The target was a DNA-binding protein with this sequence: MNQKTLEDVIKTVRVAVVADVCGVSQRAIYKWMDNGKLPRTEYTGETNYAEKIALASNGLFSADAILTIGRNKTTTKKLMGVDS

The starting binder was a nanobody, numbered sequentially along its chain: EVQLVESGGGVVQPGGSLRLSCAASGFTISNYIMYWYRQAAGIERELIASIHNLGTLLYVKSVKGRFTISRDNSENTMYLQMNSLRAEDTGLYYCAKDNRLYDDDDDGDRPQKDYWGQGTLVTVSS

Predicted complex (target, then binder):
């Protein structure tokens, strides 16, 4: 079983198309791919990039599937919480 | 000053047609990504269509084949031709202008505030 990464999704739709539909630079798209997740504002609902990428994919990826990928990039410090 | 004025909404029967207009001022419409959004009562505003400055047209599945975006550069106006209208198409329709950031040091981690007008109401009722 292979899990899709954000890089896989963006390369399938193509970087230039994602940048155009989201209204951001291609440099921002490369930063998203490097981070493996969309910007923090996407996960708070202050942007709708996942919806725009899903639109450009012609239904190949859902907005929810795209957001789920990014949730797997939680920082290690938060996951290591201390009970004491 | 950027201004977008939507018009052309009204009341139609199912199966009817409407043509919405988005008159733009303060910028040249063909140089920007432009969007159509709609908002039904009790539902969040949804993106339904886009026209890119490079000519690409995108539509959500629910409107694809029924709605058509076009623009008239001499009038600086974008249109949405809506055919085969259904009750679920009822809502407030907005056009929006992309506020693209040209500063490449930004990760896209700021709220993206498209500019849009007051909207035009479309009611599809039997």
């Amino acid at each position: 079983m292979n899990q899709k990464t954000l890089e896989d999704v963006i390369k399938t739709v193509r970087v230039a198309v994602v940048a155009d539909v989201c209204g951001v630079s291609q440099r921002a798209i490369y930063k998203w791919m490097d981070n493996g997740k969309l910007p923090r504002t996407e996960y708070t609902g202050e942007t709708n990039y996942a919806e725009k990428i899903a639109l450009a994919s012609n239904g190949l990826f859902s907005a929810d599937a795209i957001l789920t990928i990014g949730r797997n990039k939680t920082t290690t410090k938060k996951l290591m919480g201390v009970d004491s | 000053e950027v201004q977008l004025v939507e018009s052309g909404g009204g009341v139609v029967q199912p199966g009817g047609s409407l043509r919405l207009s988005c008159a733009a001022s303060g910028f040249t419409i063909s140089n920007y990504i432009m969007y159509w959004y709609r908002q039904a009562a009790g539902i969040e505003r949804e993106l339904i269509a886009s026209i890119h400055n490079l000519g690409t047209l995108l539509y959500v599945k629910s409107v694809k084949g029924r709605f058509t975006i076009s623009r008239d550069n001499s009038e600086n106006t974008m249109y949405l031709q809506m055919n085969s209208l259904r009750a679920e198409d009822t809502g407030l329709y907005y056009c929006a202008k992309d506020n693209r950031l040209y500063d490449d040091d930004d990760d896209g981690d700021r709220p993206q505030k498209d500019y849009w007008g007051q909207g035009t109401l479309v009611t599809v009722s039997s």

All structures here were modelled, so every effect on binding is a prediction rather than a measurement.

The first candidate carried N53R in the binder's CDR2 loop. N53 had no assignable partners, because the starting design had no reliable placement on the target. Predicted affinity was about the same. The arginine formed a salt bridge with target D20, a natural pairing of opposite charges, but the starting design remained the incumbent, the best design so far.

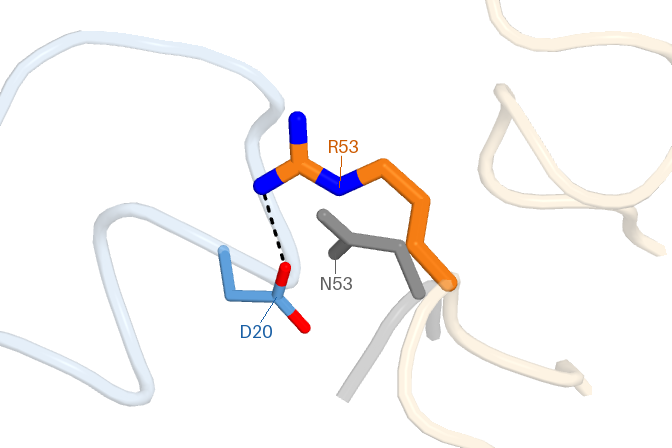
N53R is shown with target D20, with the old side chain in gray, the new one in orange and the target in blue. Here and below, any dashes link polar atoms that lie close in one sampled model; the text goes by what most predictions agree on, which may be fewer bonds.

D109Y replaced an acidic CDR3 residue, whose contacts were likewise uncertain, with an aromatic one. Predicted affinity was lower. The binder still had no settled position, so no contact could explain the loss, and the change was dropped.

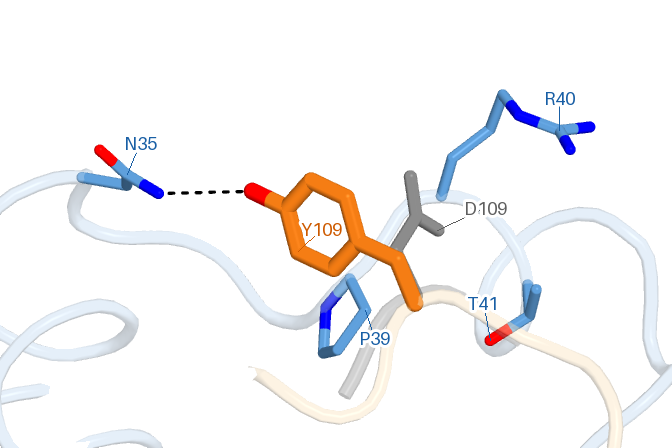
D109Y is shown with target N35, P39, R40 and T41.

Back in CDR2, L54I exchanged a leucine with no established partners for its isomer. This left predicted affinity essentially unchanged. The isoleucine made no lasting contact with the target, which may be why moving the side chain's branch point mattered little.

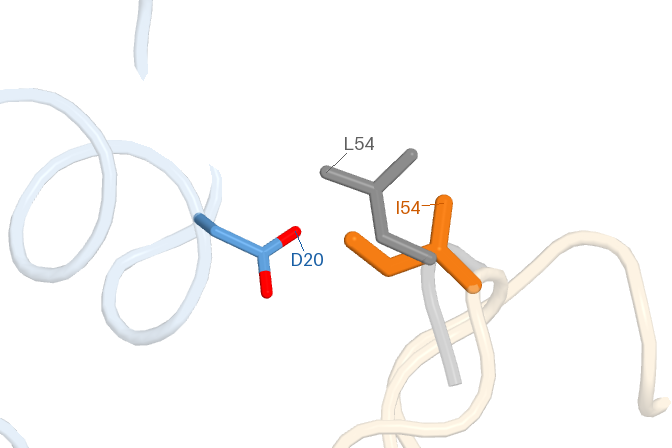
L54I appears with target D20.

R100K kept a positive charge in CDR3 while replacing an arginine whose partners were unknown. The candidate was about level with the incumbent in predicted affinity. Its placement was also uncertain, so the tie said little about whether lysine could do an arginine's job in a formed interface.

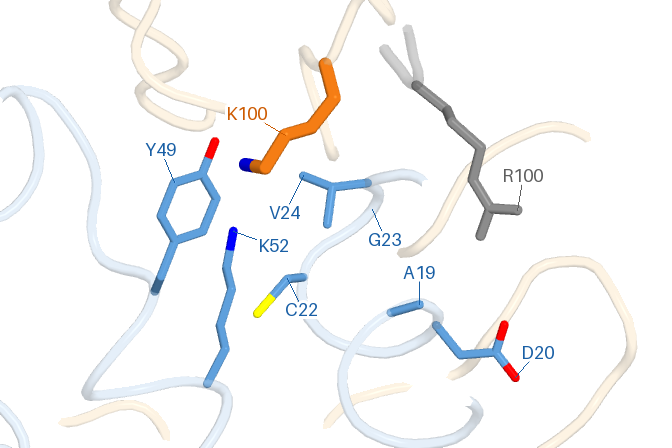
R100K is shown with target residues including D20, C22, Y49 and K52.

At the same unplaced arginine, R100Y traded the charge for an aromatic ring. Predicted affinity came out lower. No dependable complex emerged, but the contrast with lysine suggested that a positive charge was useful here.

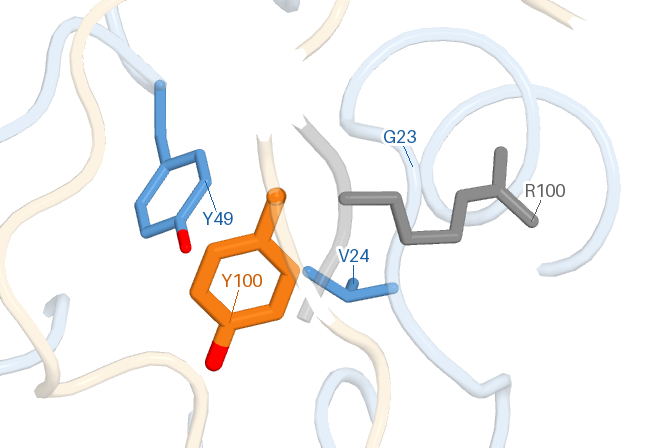
R100Y is shown with target G23, V24 and Y49, with the old binder laid onto the new pose.

Q112I put a branched hydrophobic side chain in place of a polar CDR3 glutamine with no defined contacts. There was no appreciable shift in predicted affinity. The binding arrangement remained unresolved, and the starting design stayed the incumbent.

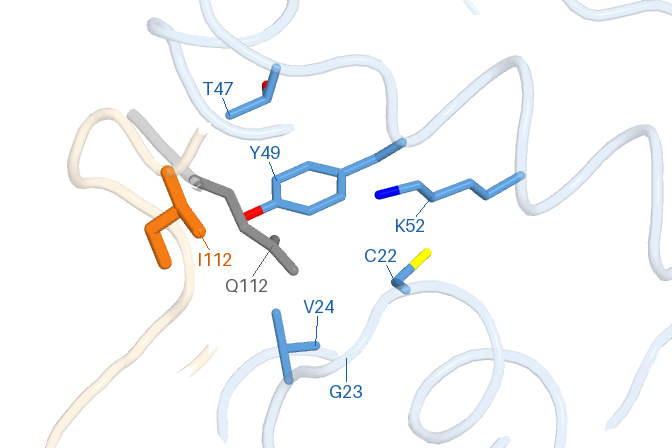
Q112I appears with target residues including T47, Y49 and K52.

Further along CDR3, D114L replaced an aspartate, also without assignable partners, with leucine. Predicted affinity was far higher, and this candidate became the incumbent. The binder now took up a defined position, yet L114 itself had no consistent contact with the target. The benefit was therefore probably indirect: removing a charge or adding a hydrophobic group near the base of CDR3 may have favored a loop shape suited to binding.

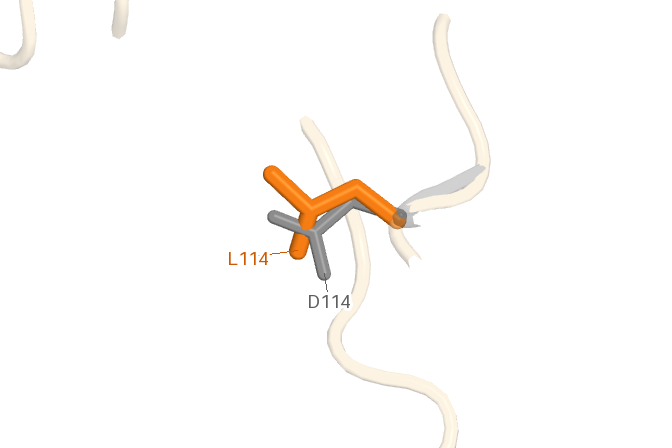
D114L is shown with the old binder laid onto the new pose and no target residue near enough to draw.

With L114 carried forward, N31R changed a CDR1 asparagine that made no regular contact with the target. Predicted affinity stayed about where it was. The arginine found no steady partner either, as might be expected outside the interface. Binder Q112 came to rest against target T47, without evident benefit, and the change was not kept.

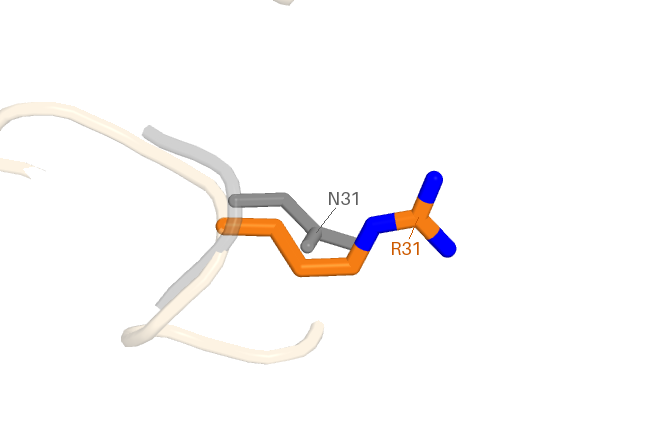
N31R is shown with no target residue close enough to draw.

Q112V shortened the CDR3 glutamine, whose backbone was hydrogen-bonded to the backbone of target E46. The result was higher predicted affinity and a new incumbent. Valine preserved that bond and packed against target T47. Elsewhere, binder Y35 gained a hydrogen bond to target N48, and binder R100 gained one to the backbone of target C22. Valine favors an extended backbone and may have steadied this stretch against the target loop. The similar isoleucine had been tried before D114L, in a binder with no settled position, so the two results did not establish a preference between them.

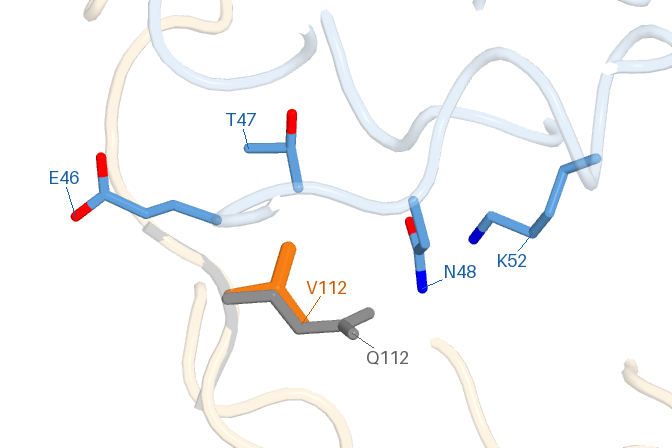
Q112V is shown with target E46, T47, N48 and K52.

On the incumbent carrying Q112V+D114L, Y59F removed the hydroxyl from a CDR2 tyrosine that only grazed target L55. Predicted affinity was much the same. Phenylalanine brushed L55 just as lightly, suggesting that the hydroxyl contributed little, and tyrosine stayed.

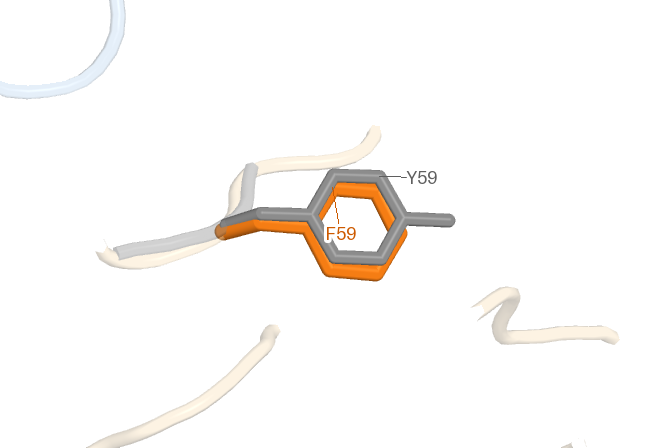
Y59F appears with no target residue within drawing range.

H52Y enlarged a CDR2 histidine that lay against target D20 and V21, both in a helix. Predicted affinity was far lower. Tyrosine kept those contacts and reached target K52, which also gained a salt bridge with binder D98. However, binder T56 lost its packing against target D20, and binder R100 lost its hydrogen bond to the backbone of target C22. The larger ring probably pushed neighboring parts of the interface out of place, costing more than the added contacts returned.

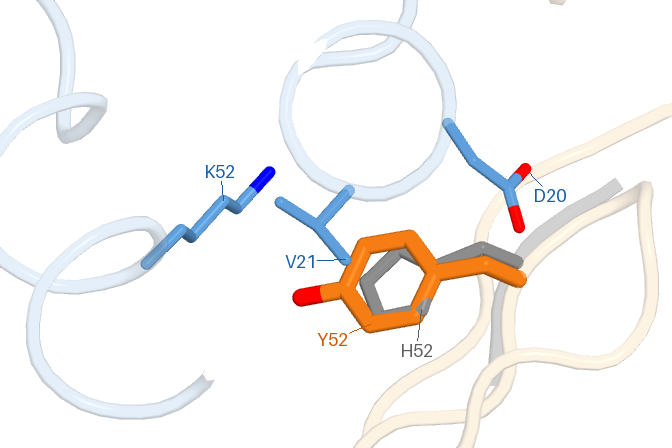
H52Y is shown with target D20, V21 and K52.

L58E introduced a charge at a CDR2 leucine nestled among the target's helical residues V21, K52, L55 and A56. This candidate had much lower predicted affinity than the incumbent. Glutamate still touched V21 and L55 and formed a salt bridge with K52, but it no longer packed against A56, and binder Y35 lost its hydrogen bond to K52. Moving a carboxylate out of water and onto a largely hydrophobic patch is costly, and the salt bridge apparently could not pay for it.

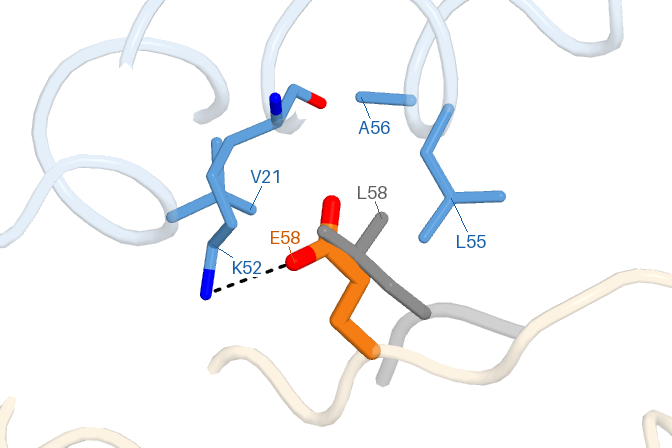
L58E is shown with target V21, K52, L55 and A56.

In CDR3, D107I replaced an aspartate that packed against target K31, formed a salt bridge with it, and made a backbone hydrogen bond to target W32. Predicted affinity held roughly steady. Isoleucine kept only the backbone bond, while binder D105 and D106 gained hydrogen bonds to target S25, and D106 settled against target R27. These neighbors may have made up for the lost salt bridge. The incumbent kept D107.

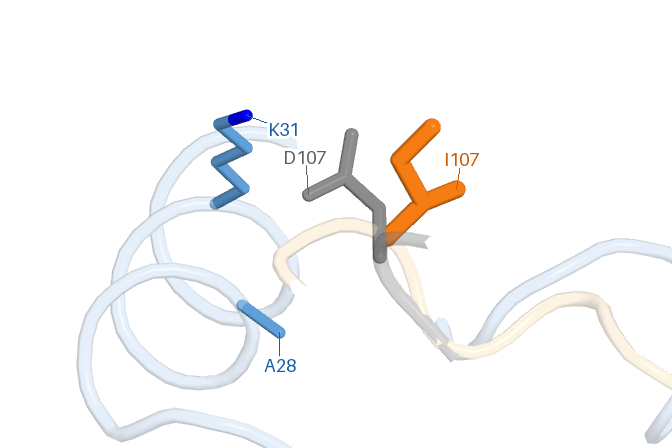
D107I appears with target A28 and K31.

Nearby, D104Y placed an aromatic ring at a CDR3 position that had only a glancing contact with target S25. Little happened to predicted affinity. The tyrosine made a backbone hydrogen bond to S25, an interaction that did not call for a ring, so the larger side chain seemed to add little. It was not retained.

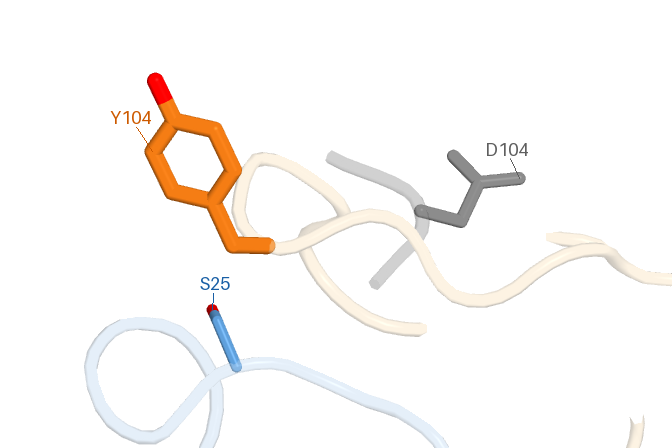
D104Y is shown with target S25, with the old binder laid onto the new pose.

N53R was then tried on the Q112V+D114L incumbent, in which CDR2 residue N53 made a backbone hydrogen bond to target D20. Predicted affinity was higher, and the change joined the incumbent. R53 showed the same backbone bond, without the salt bridge seen in the first candidate. The gains lay elsewhere: binder H52 hydrogen-bonded to target K52, binder D107 formed a salt bridge with target R27, and binder G108 made a backbone hydrogen bond to target T41. Arginine may have adjusted the seating of an already positioned binder, which would fit its lack of effect on the starting design.

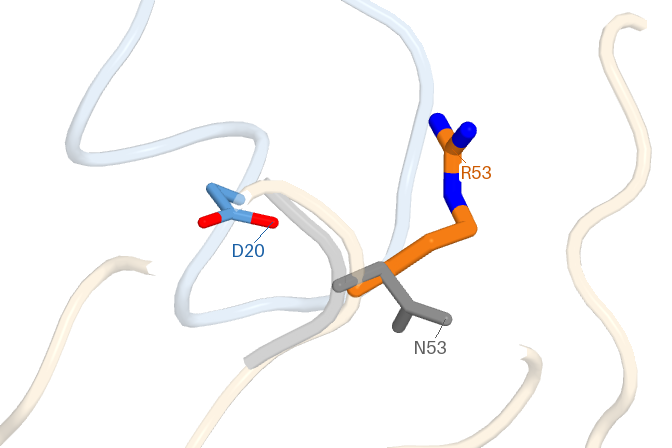
N53R is shown with target D20.

R100S cut back the CDR3 arginine that hydrogen-bonded to target Y49 and to the backbone of target C22. Against the new incumbent, predicted affinity was far lower. Serine held no stable contact, and hydrogen bonds from binder Y35, H52 and D109 to target N48, K52 and T41, respectively, disappeared. New bonds from binder H52 to the backbone of target D20 and V21, and a salt bridge from binder D98 to target K52, did not compensate. Together with the lysine and tyrosine results, this suggested a need for a long, positively charged hydrogen-bond donor.

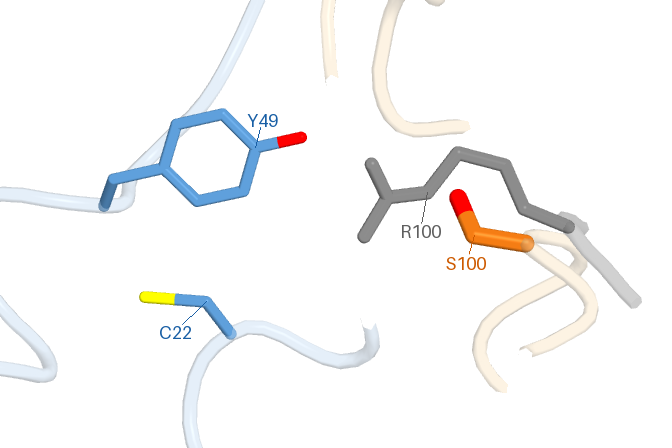
R100S appears with target C22 and Y49.

H52R put a long, charged side chain in place of the CDR2 histidine, which now lay against target D20, V21 and K52 and hydrogen-bonded to K52. The change gave far lower predicted affinity. The binder could no longer be placed reliably, so there were no new contacts to interpret. Repulsion from target K52 may have contributed, but since tyrosine had also fared poorly, limited room was the simpler shared explanation.

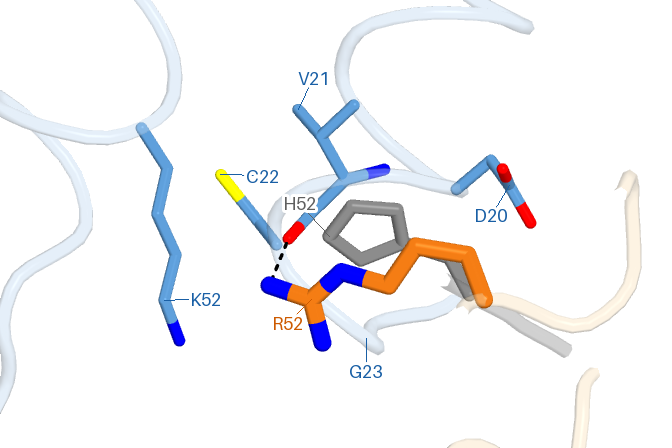
H52R is shown with target D20, V21, C22, G23 and K52.

The best design overall was N53R+Q112V+D114L, with a confidently modelled interface and far higher predicted affinity than the start. Its sequence was: EVQLVESGGGVVQPGGSLRLSCAASGFTISNYIMYWYRQAAGIERELIASIHRLGTLLYVKSVKGRFTISRDNSENTMYLQMNSLRAEDTGLYYCAKDNRLYDDDDDGDRPVKLYWGQGTLVTVSS

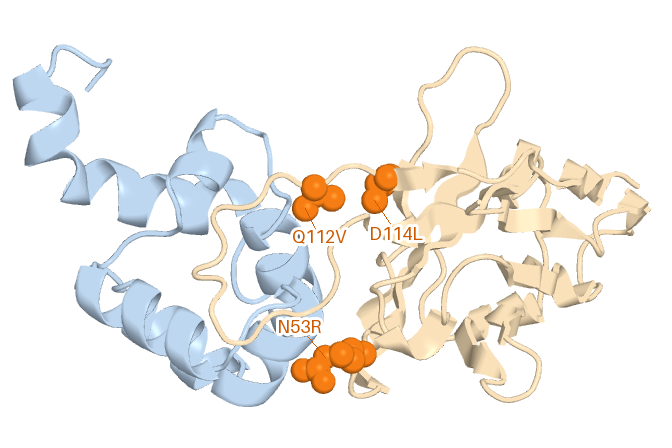
The final complex is shown with the target in pale blue, the binder in pale orange and the side chains that differ from the start as orange spheres.

Taken together, the predictions favored a binder that fitted CDR2 closely against the target's helices. That meant a compact histidine at binder position 52, beside target D20, V21 and K52, and a hydrophobic leucine at position 58, against target V21, K52, L55 and A56. Binder residues 53 to 56 held target D20 through backbone hydrogen bonds, and binder Y35 bonded to target N48 and K52, although Y35 itself was never varied.

In CDR3, the predictions favored arginine at position 100 to reach target C22 and Y49, and a small branched valine at 112 alongside target E46 and T47. Leucine at 114 and, once the binder was positioned, arginine at CDR2 position 53 appeared to help indirectly. Binder positions 104 and 107 were more forgiving, perhaps because that stretch bound largely through its backbone. The changes to avoid were extra bulk at binder position 52, a negative charge at 58, and loss of the long basic side chain at 100, even when the model offered a new salt bridge in exchange.